# Side-chain replacements in a minibinder against a Peronospora jacalin-type lectin domain protein

The surface covered by the binder was a patch of strands and an adjoining loop on a jacalin-type lectin domain-containing protein from Peronospora. All structures and effects on binding were computed, not measured.

Target sequence: MLRLFVAALALIAGRVAASKNHTKVGRLFGGNTGRPFSDMDFVLRGQTVTSIKIRYGERVDGVGLGITQSSGKYEEMYHGGNTGNEHVWSLSQHEIITAIECHWRVKDGEIRIFYIEFMTSDRSISGGIPTRNIGSETAPSGHRLGGLYGTSGAGLNSVGAIWTRLE

Starting binder, 87 residues: DDDDDNALDVFVLVDEDEDDGSASVYALVRSGDDEDTPFTQIFIDIDGASETDGDSPYTATLTEDGDTLTFTISNDTTTATFTFELD

Computed backbone of the complex, before any changes:
């Protein structure tokens, strides 16, 4: 009885990109199992992405964006597990992320992300091992990557962009 | 618990088109709380058009009344309702 009430009500994780609606939800790449995650609450705060973290080995174990508030406070929105090797890239002051590319495949009966690439205004940043199942998306006009959503567990199962307006 | 077999695990993102004020919902829905159970992906807009990634055991509606957007999602026994305030 208690668990049913919690499950029915607590499974509602409605987060709304409704105020001014400066965001666009991108396509989800990969599988559809695992625990859902979303950076939307941070994107709606209008914060600037200042770093990319990817943990990978033979697959993408996890991915995260770092944000720095105007106060200088730093937060990391990391999703996935703690295996694989950690790689972190700091973005320069005006560097924005303009595209995402994801590769997936079946492993142990489940679809998982094996490769992720971020295109910035200056460079390409990537991790993992390319596969033949490829999806990519470019930021809508006037937008940049503000956050991610998807599903994760021990690794990254699926991922999509949350695009946010430049100004 | 037997009741948990019909619980809904729902994840909802709302997207509002700034240019014409239309709204849509992107949802991941599964029955039960097992992380290995696949989500069904559901897209529905305010005009009632909906898309899923295959045959869906769920019924979804999206309605607007004034500044209030209401999304419902149900299986045979359980309904989840999400209410959002628009600008």
């Amino acid at each position: 009885m208690l668990r049913l009430f919690v499950a029915a009500l607590a499974l509602i994780a409605g987060r709304v990109a409704a105020s001014k609606n400066h965001t666009k939800v991108g396509r989800l790449f990969g599988g559809n199992t695992g625990r859902p995650f979303s950076d939307m609450d941070f994107v709606l705060r209008g914060q600037t992405v200042t770093s990319i973290k990817i943990r990978y080995g033979e697959r993408v174990d996890g991915v995260g964006l770092g944000i720095t508030q105007s106060s200088g406070k730093y937060e990391e929105m990391y999703h996935g597990g703690n295996t694989g090797n950690e790689h972190v890239w700091s973005l320069s002051q005006h560097e924005i992320i303009t595209a995402i590319e994801c590769h997936w495949r079946v492993k142990d009966g489940e679809i998982r992300i094996f490769y992720i690439e971020f295109m910035t205004s200056d460079r390409s940043i990537s991790g993992g091992i390319p596969t033949r199942n490829i999806g990519s998306e470019t930021a809508p006009s006037g937008h940049r990557l503000g956050g991610l959503y998807g599903t994760s567990g021990a690794g990254l199962n699926s991922v999509g962009a949350i695009w946010t307006r430049l100004e | 618990d037997d009741d948990d077999d019909n619980a809904l695990d729902v994840f909802v993102l709302v997207d509002e088109d700034e240019d014409d004020g239309s709204a849509s919902v992107y949802a991941l829905v599964r029955s039960g709380d097992d992380e290995d159970t696949p989500f069904t992906q559901i897209f529905i807009d305010i005009d009632g058009a909906s898309e899923t990634d295959g045959d869906s055991p769920y019924t979804a509606t999206l309605t607007e009344d004034g500044d209030t957007l209401t999304f419902t999602i149900s299986n045979d026994t359980t309904t989840a309702t999400f209410t959002f305030e628009l600008d």

The patch presented a largely hydrophobic face, formed by target V25, L28, P36, F37, M40 and Y149, which met the binder's first two strands. Beside it, target N32 to G34 hydrogen-bonded to a binder loop. Each mutant carried one replacement and was compared with the reference, the best design up to that point.

## The first strand and the C-terminal end of the binder

The replacement F11->Y added a hydroxyl to a first-strand ring that rested on target P36, F37 and S38. Predicted binding was greatly reduced. The mutant could not be placed on the target with confidence, so its contacts were unknown. The site may have lacked room for the hydroxyl, or a partner to compensate for burying it.

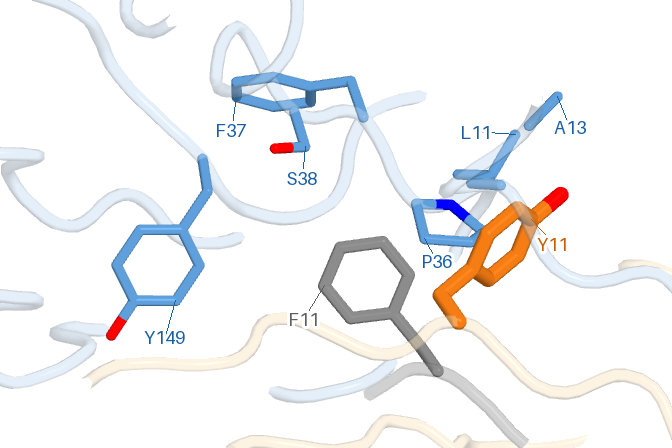
F11->Y near target P36, F37, S38 and Y149, with the old side chain in gray, the new one in orange and target residues in blue. Here and below, any dashes link polar atoms that lie close in one sampled model; a bond that most other predictions lack is treated as absent in the text.

F84->L changed a residue in the binder's seventh strand that had no consistent contact with the target. Predicted binding was essentially unchanged. Leucine found no steady partner either, which probably explained the tolerance. The pose nevertheless shifted: binder D15 reached target K24 and V25, while binder D33 lost its salt bridge to target R3.

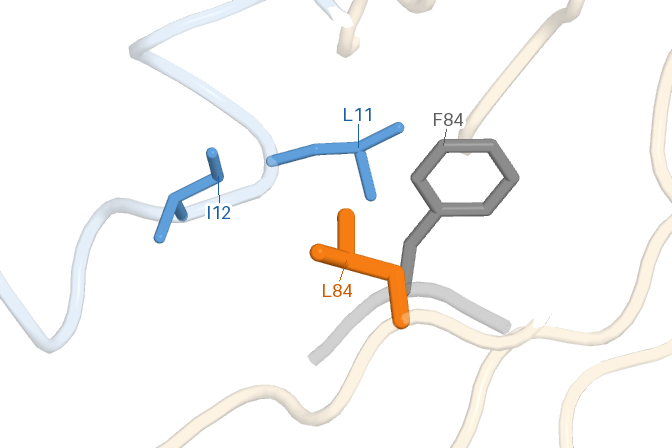
F84->L with target L11 and I12, the old binder superimposed on the new pose.

In the first strand, E16->V removed a glutamate that lay against target N21 and shared a backbone hydrogen bond with it. Predicted binding improved, and this mutant became the reference. Valine only grazed target S19, K20 and N21, but the binder moved. Its E18 gave up a salt bridge to target R165 and gained a backbone hydrogen bond with N21, its Y26 moved from target Y149 to V25, and its Q41 met target L28. Valine's preference for extended strands may have favored this arrangement more than any direct contact did.

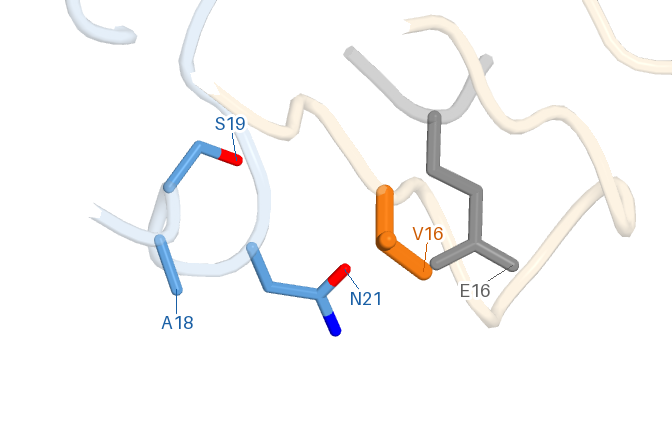
E16->V beside target A18, S19 and N21.

L86->F enlarged a residue near the binder's C-terminus that had no regular partner on the target. The mutant scored about level with the reference. The ring reached target L2, and binder D15 engaged target V25. A contact between two chain ends, both probably mobile, appeared to be worth little.

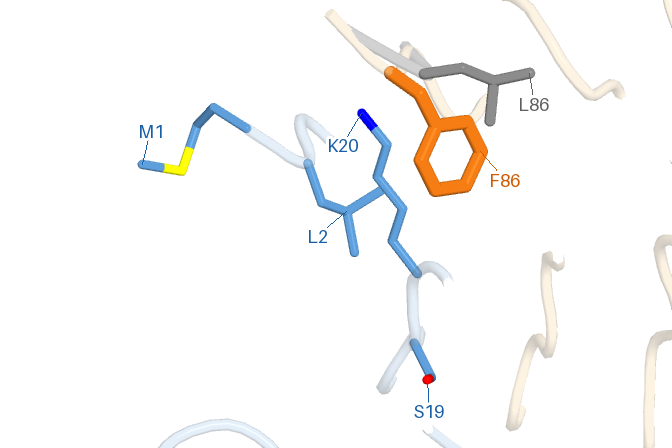
L86->F with target M1, L2, S19 and K20.

F11->L returned to the binder phenylalanine, which now touched target R15 as well as P36, F37 and S38. The mutant scored above the reference and succeeded it, carrying V16 and L11 forward. Leucine kept R15, P36 and S38 but exchanged F37 for Y149. Binder D15 also hydrogen-bonded to target T23 and the V25 backbone. Together with the tyrosine result, this suggested a confined site suited to a compact, nonpolar side chain.

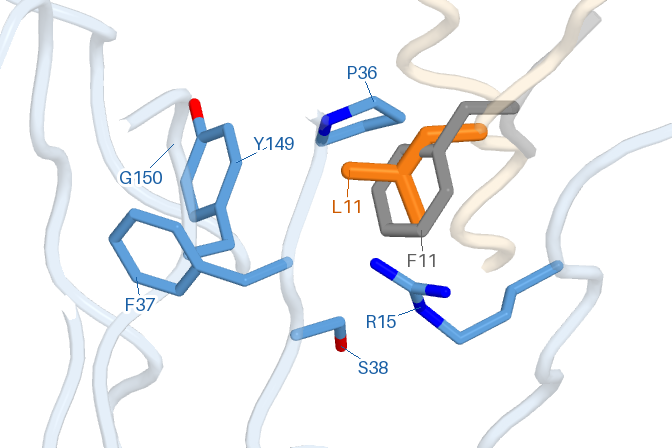
F11->L among target R15, P36, F37, S38 and Y149.

## The hydrophobic face and the target's N-terminal segment

L28->R put a positive charge in the binder's second strand, where leucine had packed against the target's own L28. Predicted binding fell sharply. Arginine still touched that residue, but binder Q41 no longer did, and binder L11 lost target Y149. A long, charged side chain probably disturbed the packing of this nonpolar area.

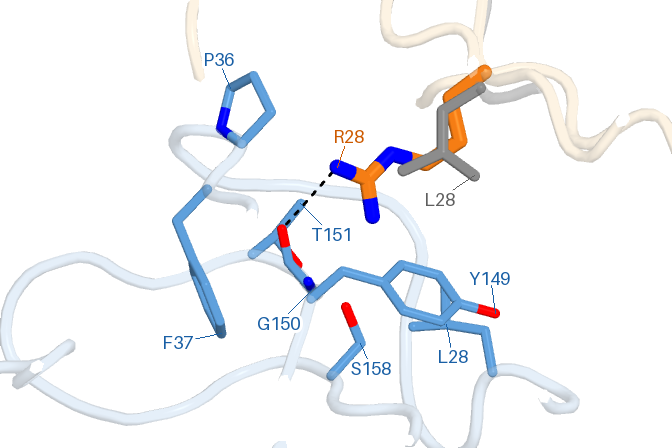
L28->R facing target L28, P36, Y149 and T151.

D17->E lengthened by one methylene a first-strand aspartate that formed a salt bridge with target K24. Although the charge was conserved, the mutant scored far below the reference. Glutamate lost the salt bridge and merely brushed target N21, while binder V16 parted from target K20 and binder T83 from target F5. The ion pair seemed to depend on the shorter reach of aspartate.

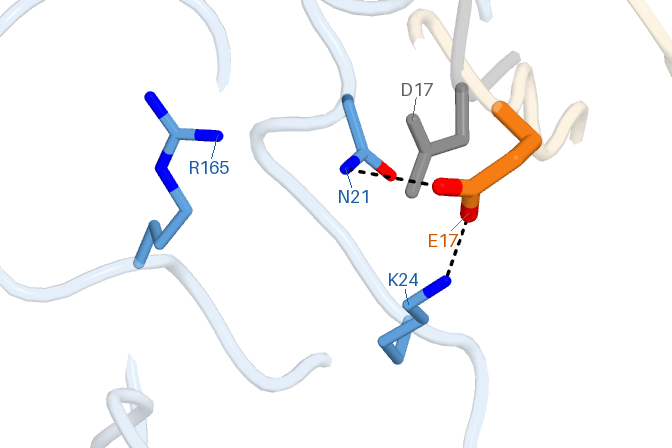
D17->E with target N21, K24 and R165.

In the seventh strand, F82->W enlarged a binder ring that sat on target V6, I12 and V16. No appreciable change in predicted binding followed. Tryptophan retained these partners and added target L4, but neighboring binder T83 lost target F5. The cluster apparently accommodated extra bulk without benefiting from it.

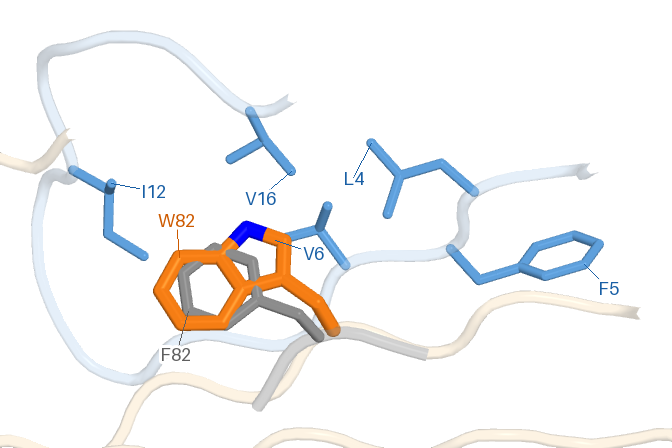
F82->W against target L4, V6, I12 and V16.

V14->Q introduced a polar amide at a first-strand residue that touched target A18 and paired, backbone to backbone, with A17 and S19. A large reduction in predicted binding resulted. The pose shifted, the pairing at this position disappeared, and glutamine made only slight contact with target M40. Binder V12 also lost target V16, and binder D15 its hydrogen bond to T23. A nonpolar side chain was probably needed here to keep the strands together.

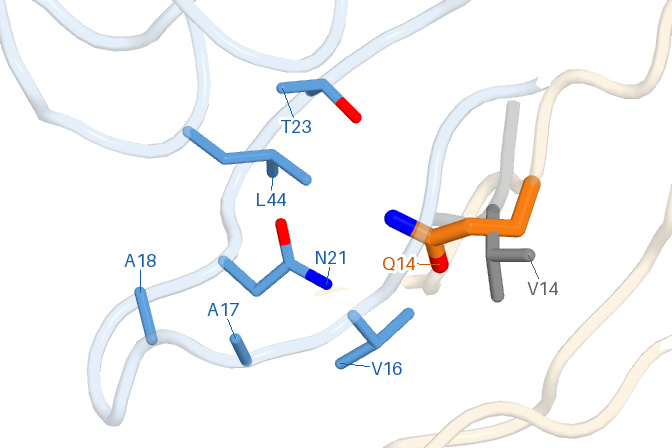
V14->Q near target V16, A17, A18 and T23.

L28->E placed a negative charge at the binder position that packed on target L28. Predicted binding was reduced, though less severely than with arginine. Glutamate only skimmed target L28, P36 and Y149 to T151, and binder L11 again lost Y149. Since charges of either sign were unfavorable, the likely requirement was hydrophobic packing.

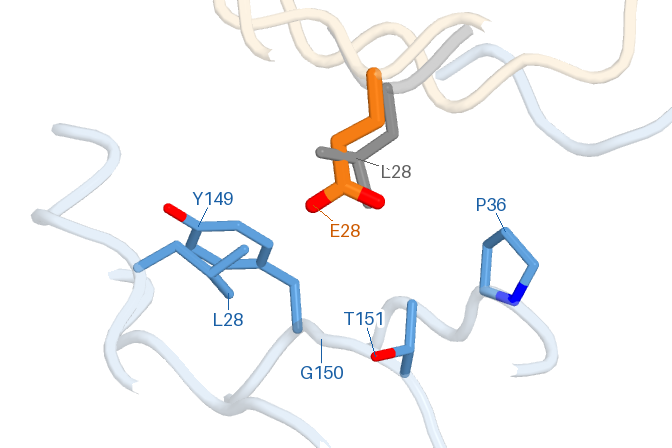
L28->E with target L28, P36, Y149, G150 and T151.

F82->M exchanged the binder ring on target V6, I12 and V16 for a flexible, nonpolar chain. This mutant scored much the same as the reference. Methionine held V6 and I12 but not V16, and binder V10 gained contact with target I12. The similar results for phenylalanine, tryptophan and methionine implied that this site required neither an aromatic ring nor an exact size.

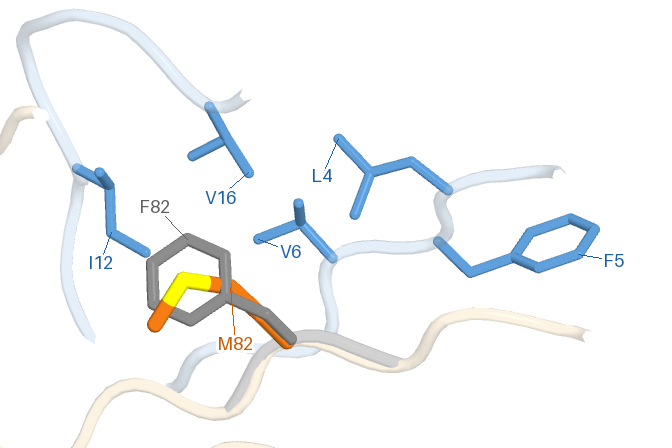
F82->M beside target V6, I12 and V16.

## Contacts around target V25, the paired strands and the loop

Y26->H substituted a smaller ring for the second-strand tyrosine resting on target V25. Predicted binding was improved, and the mutant, with L11, V16 and H26, was adopted as the reference. Histidine kept the V25 contact, while binder E18 gained packing and a further hydrogen bond with target N21. The smaller ring may have let the binder settle more favorably, but the local contacts did not explain the gain.

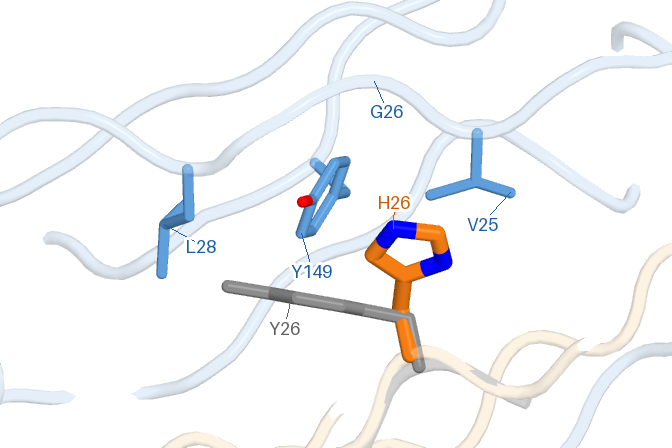
Y26->H with target V25, G26, L28 and Y149.

V14->L lengthened the binder side chain on target A18, at the position whose backbone paired with A17 and S19. The replacement left predicted binding about where it was. Leucine preserved both the packing and the pairing, and binder D20 formed a salt bridge with target K24. The contrast with glutamine suggested that polarity mattered more here than a small increase in size.

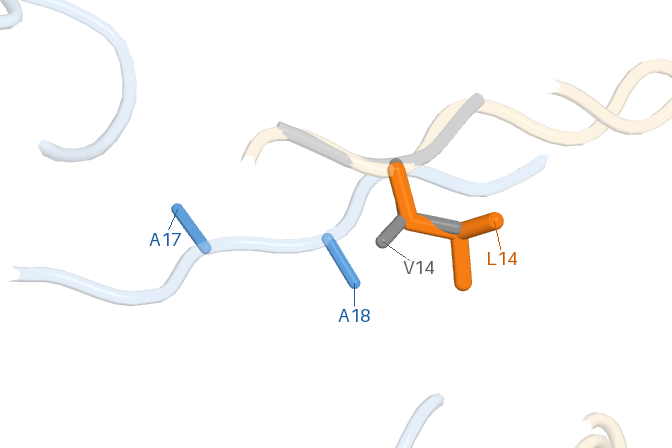
V14->L next to target A17 and A18.

D36->S removed a negative charge from a binder loop, close to the similarly charged target E110. Predicted binding was practically unaffected. Serine lightly touched target T33, which binder P38 no longer contacted. The repulsion may have been weak, or its relief may have been offset by the lost packing.

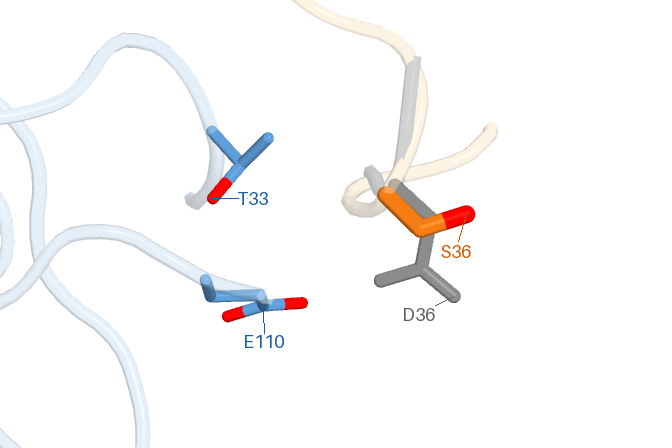
D36->S with target T33 and E110.

V12->S made a first-strand residue small and polar where valine had packed on target V16 and shared backbone hydrogen bonds with R15 and A17. The mutant scored below the reference. Serine had no lasting contact, and backbone pairing was also lost between binder L8 and target L11, and between binder V14 and target S19. New contacts elsewhere, including a hydrogen bond from binder H26 to target Y149, did not compensate. Reduced hydrophobicity and a weaker strand preference probably loosened the pairing together.

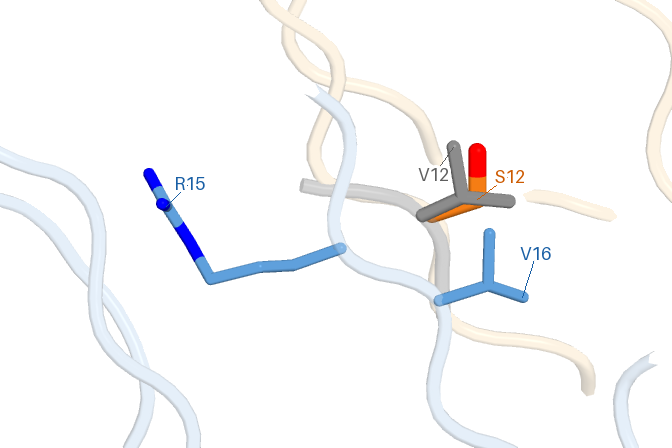
V12->S near target R15 and V16.

## The complete interface

The best design combined E16->V, F11->L and Y26->H. It scored far above the starting binder, and its interface was predicted with confidence.

Final binder: DDDDDNALDVLVLVDVDEDDGSASVHALVRSGDDEDTPFTQIFIDIDGASETDGDSPYTATLTEDGDTLTFTISNDTTTATFTFELD

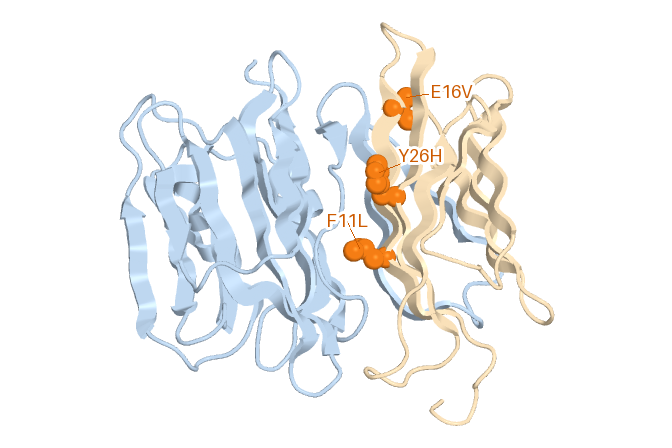
The final complex, with the target in pale blue, the binder in pale orange and side chains that differ from the start as orange spheres.

In this model, the target's N-terminal segment paired with the binder along an extended stretch of backbone. Binder L8 to V16 ran alongside target L11 to N21, and binder T81 to E85 alongside target A7 to R3. Along the first strand, the predictions favored nonpolar side chains: valine at binder positions 12 and 16, and valine or leucine at 14. They also favored aspartate at 17, paired with target K24.

On the hydrophobic face, the predictions favored leucine at binder position 11, against target P36 and Y149, leucine at 28, against target L28, and histidine over tyrosine at 26, against target V25. Binder L13 and the loop contacts with target N32 to R35 persisted but were not varied. Position 82 accepted each of the large hydrophobic residues tried, while the replacements at 36, 84 and 86 made little difference.

The changes to avoid, according to the predictions, were tyrosine at binder position 11, serine at 12, glutamine at 14, glutamate at 17 and a charge of either sign at 28.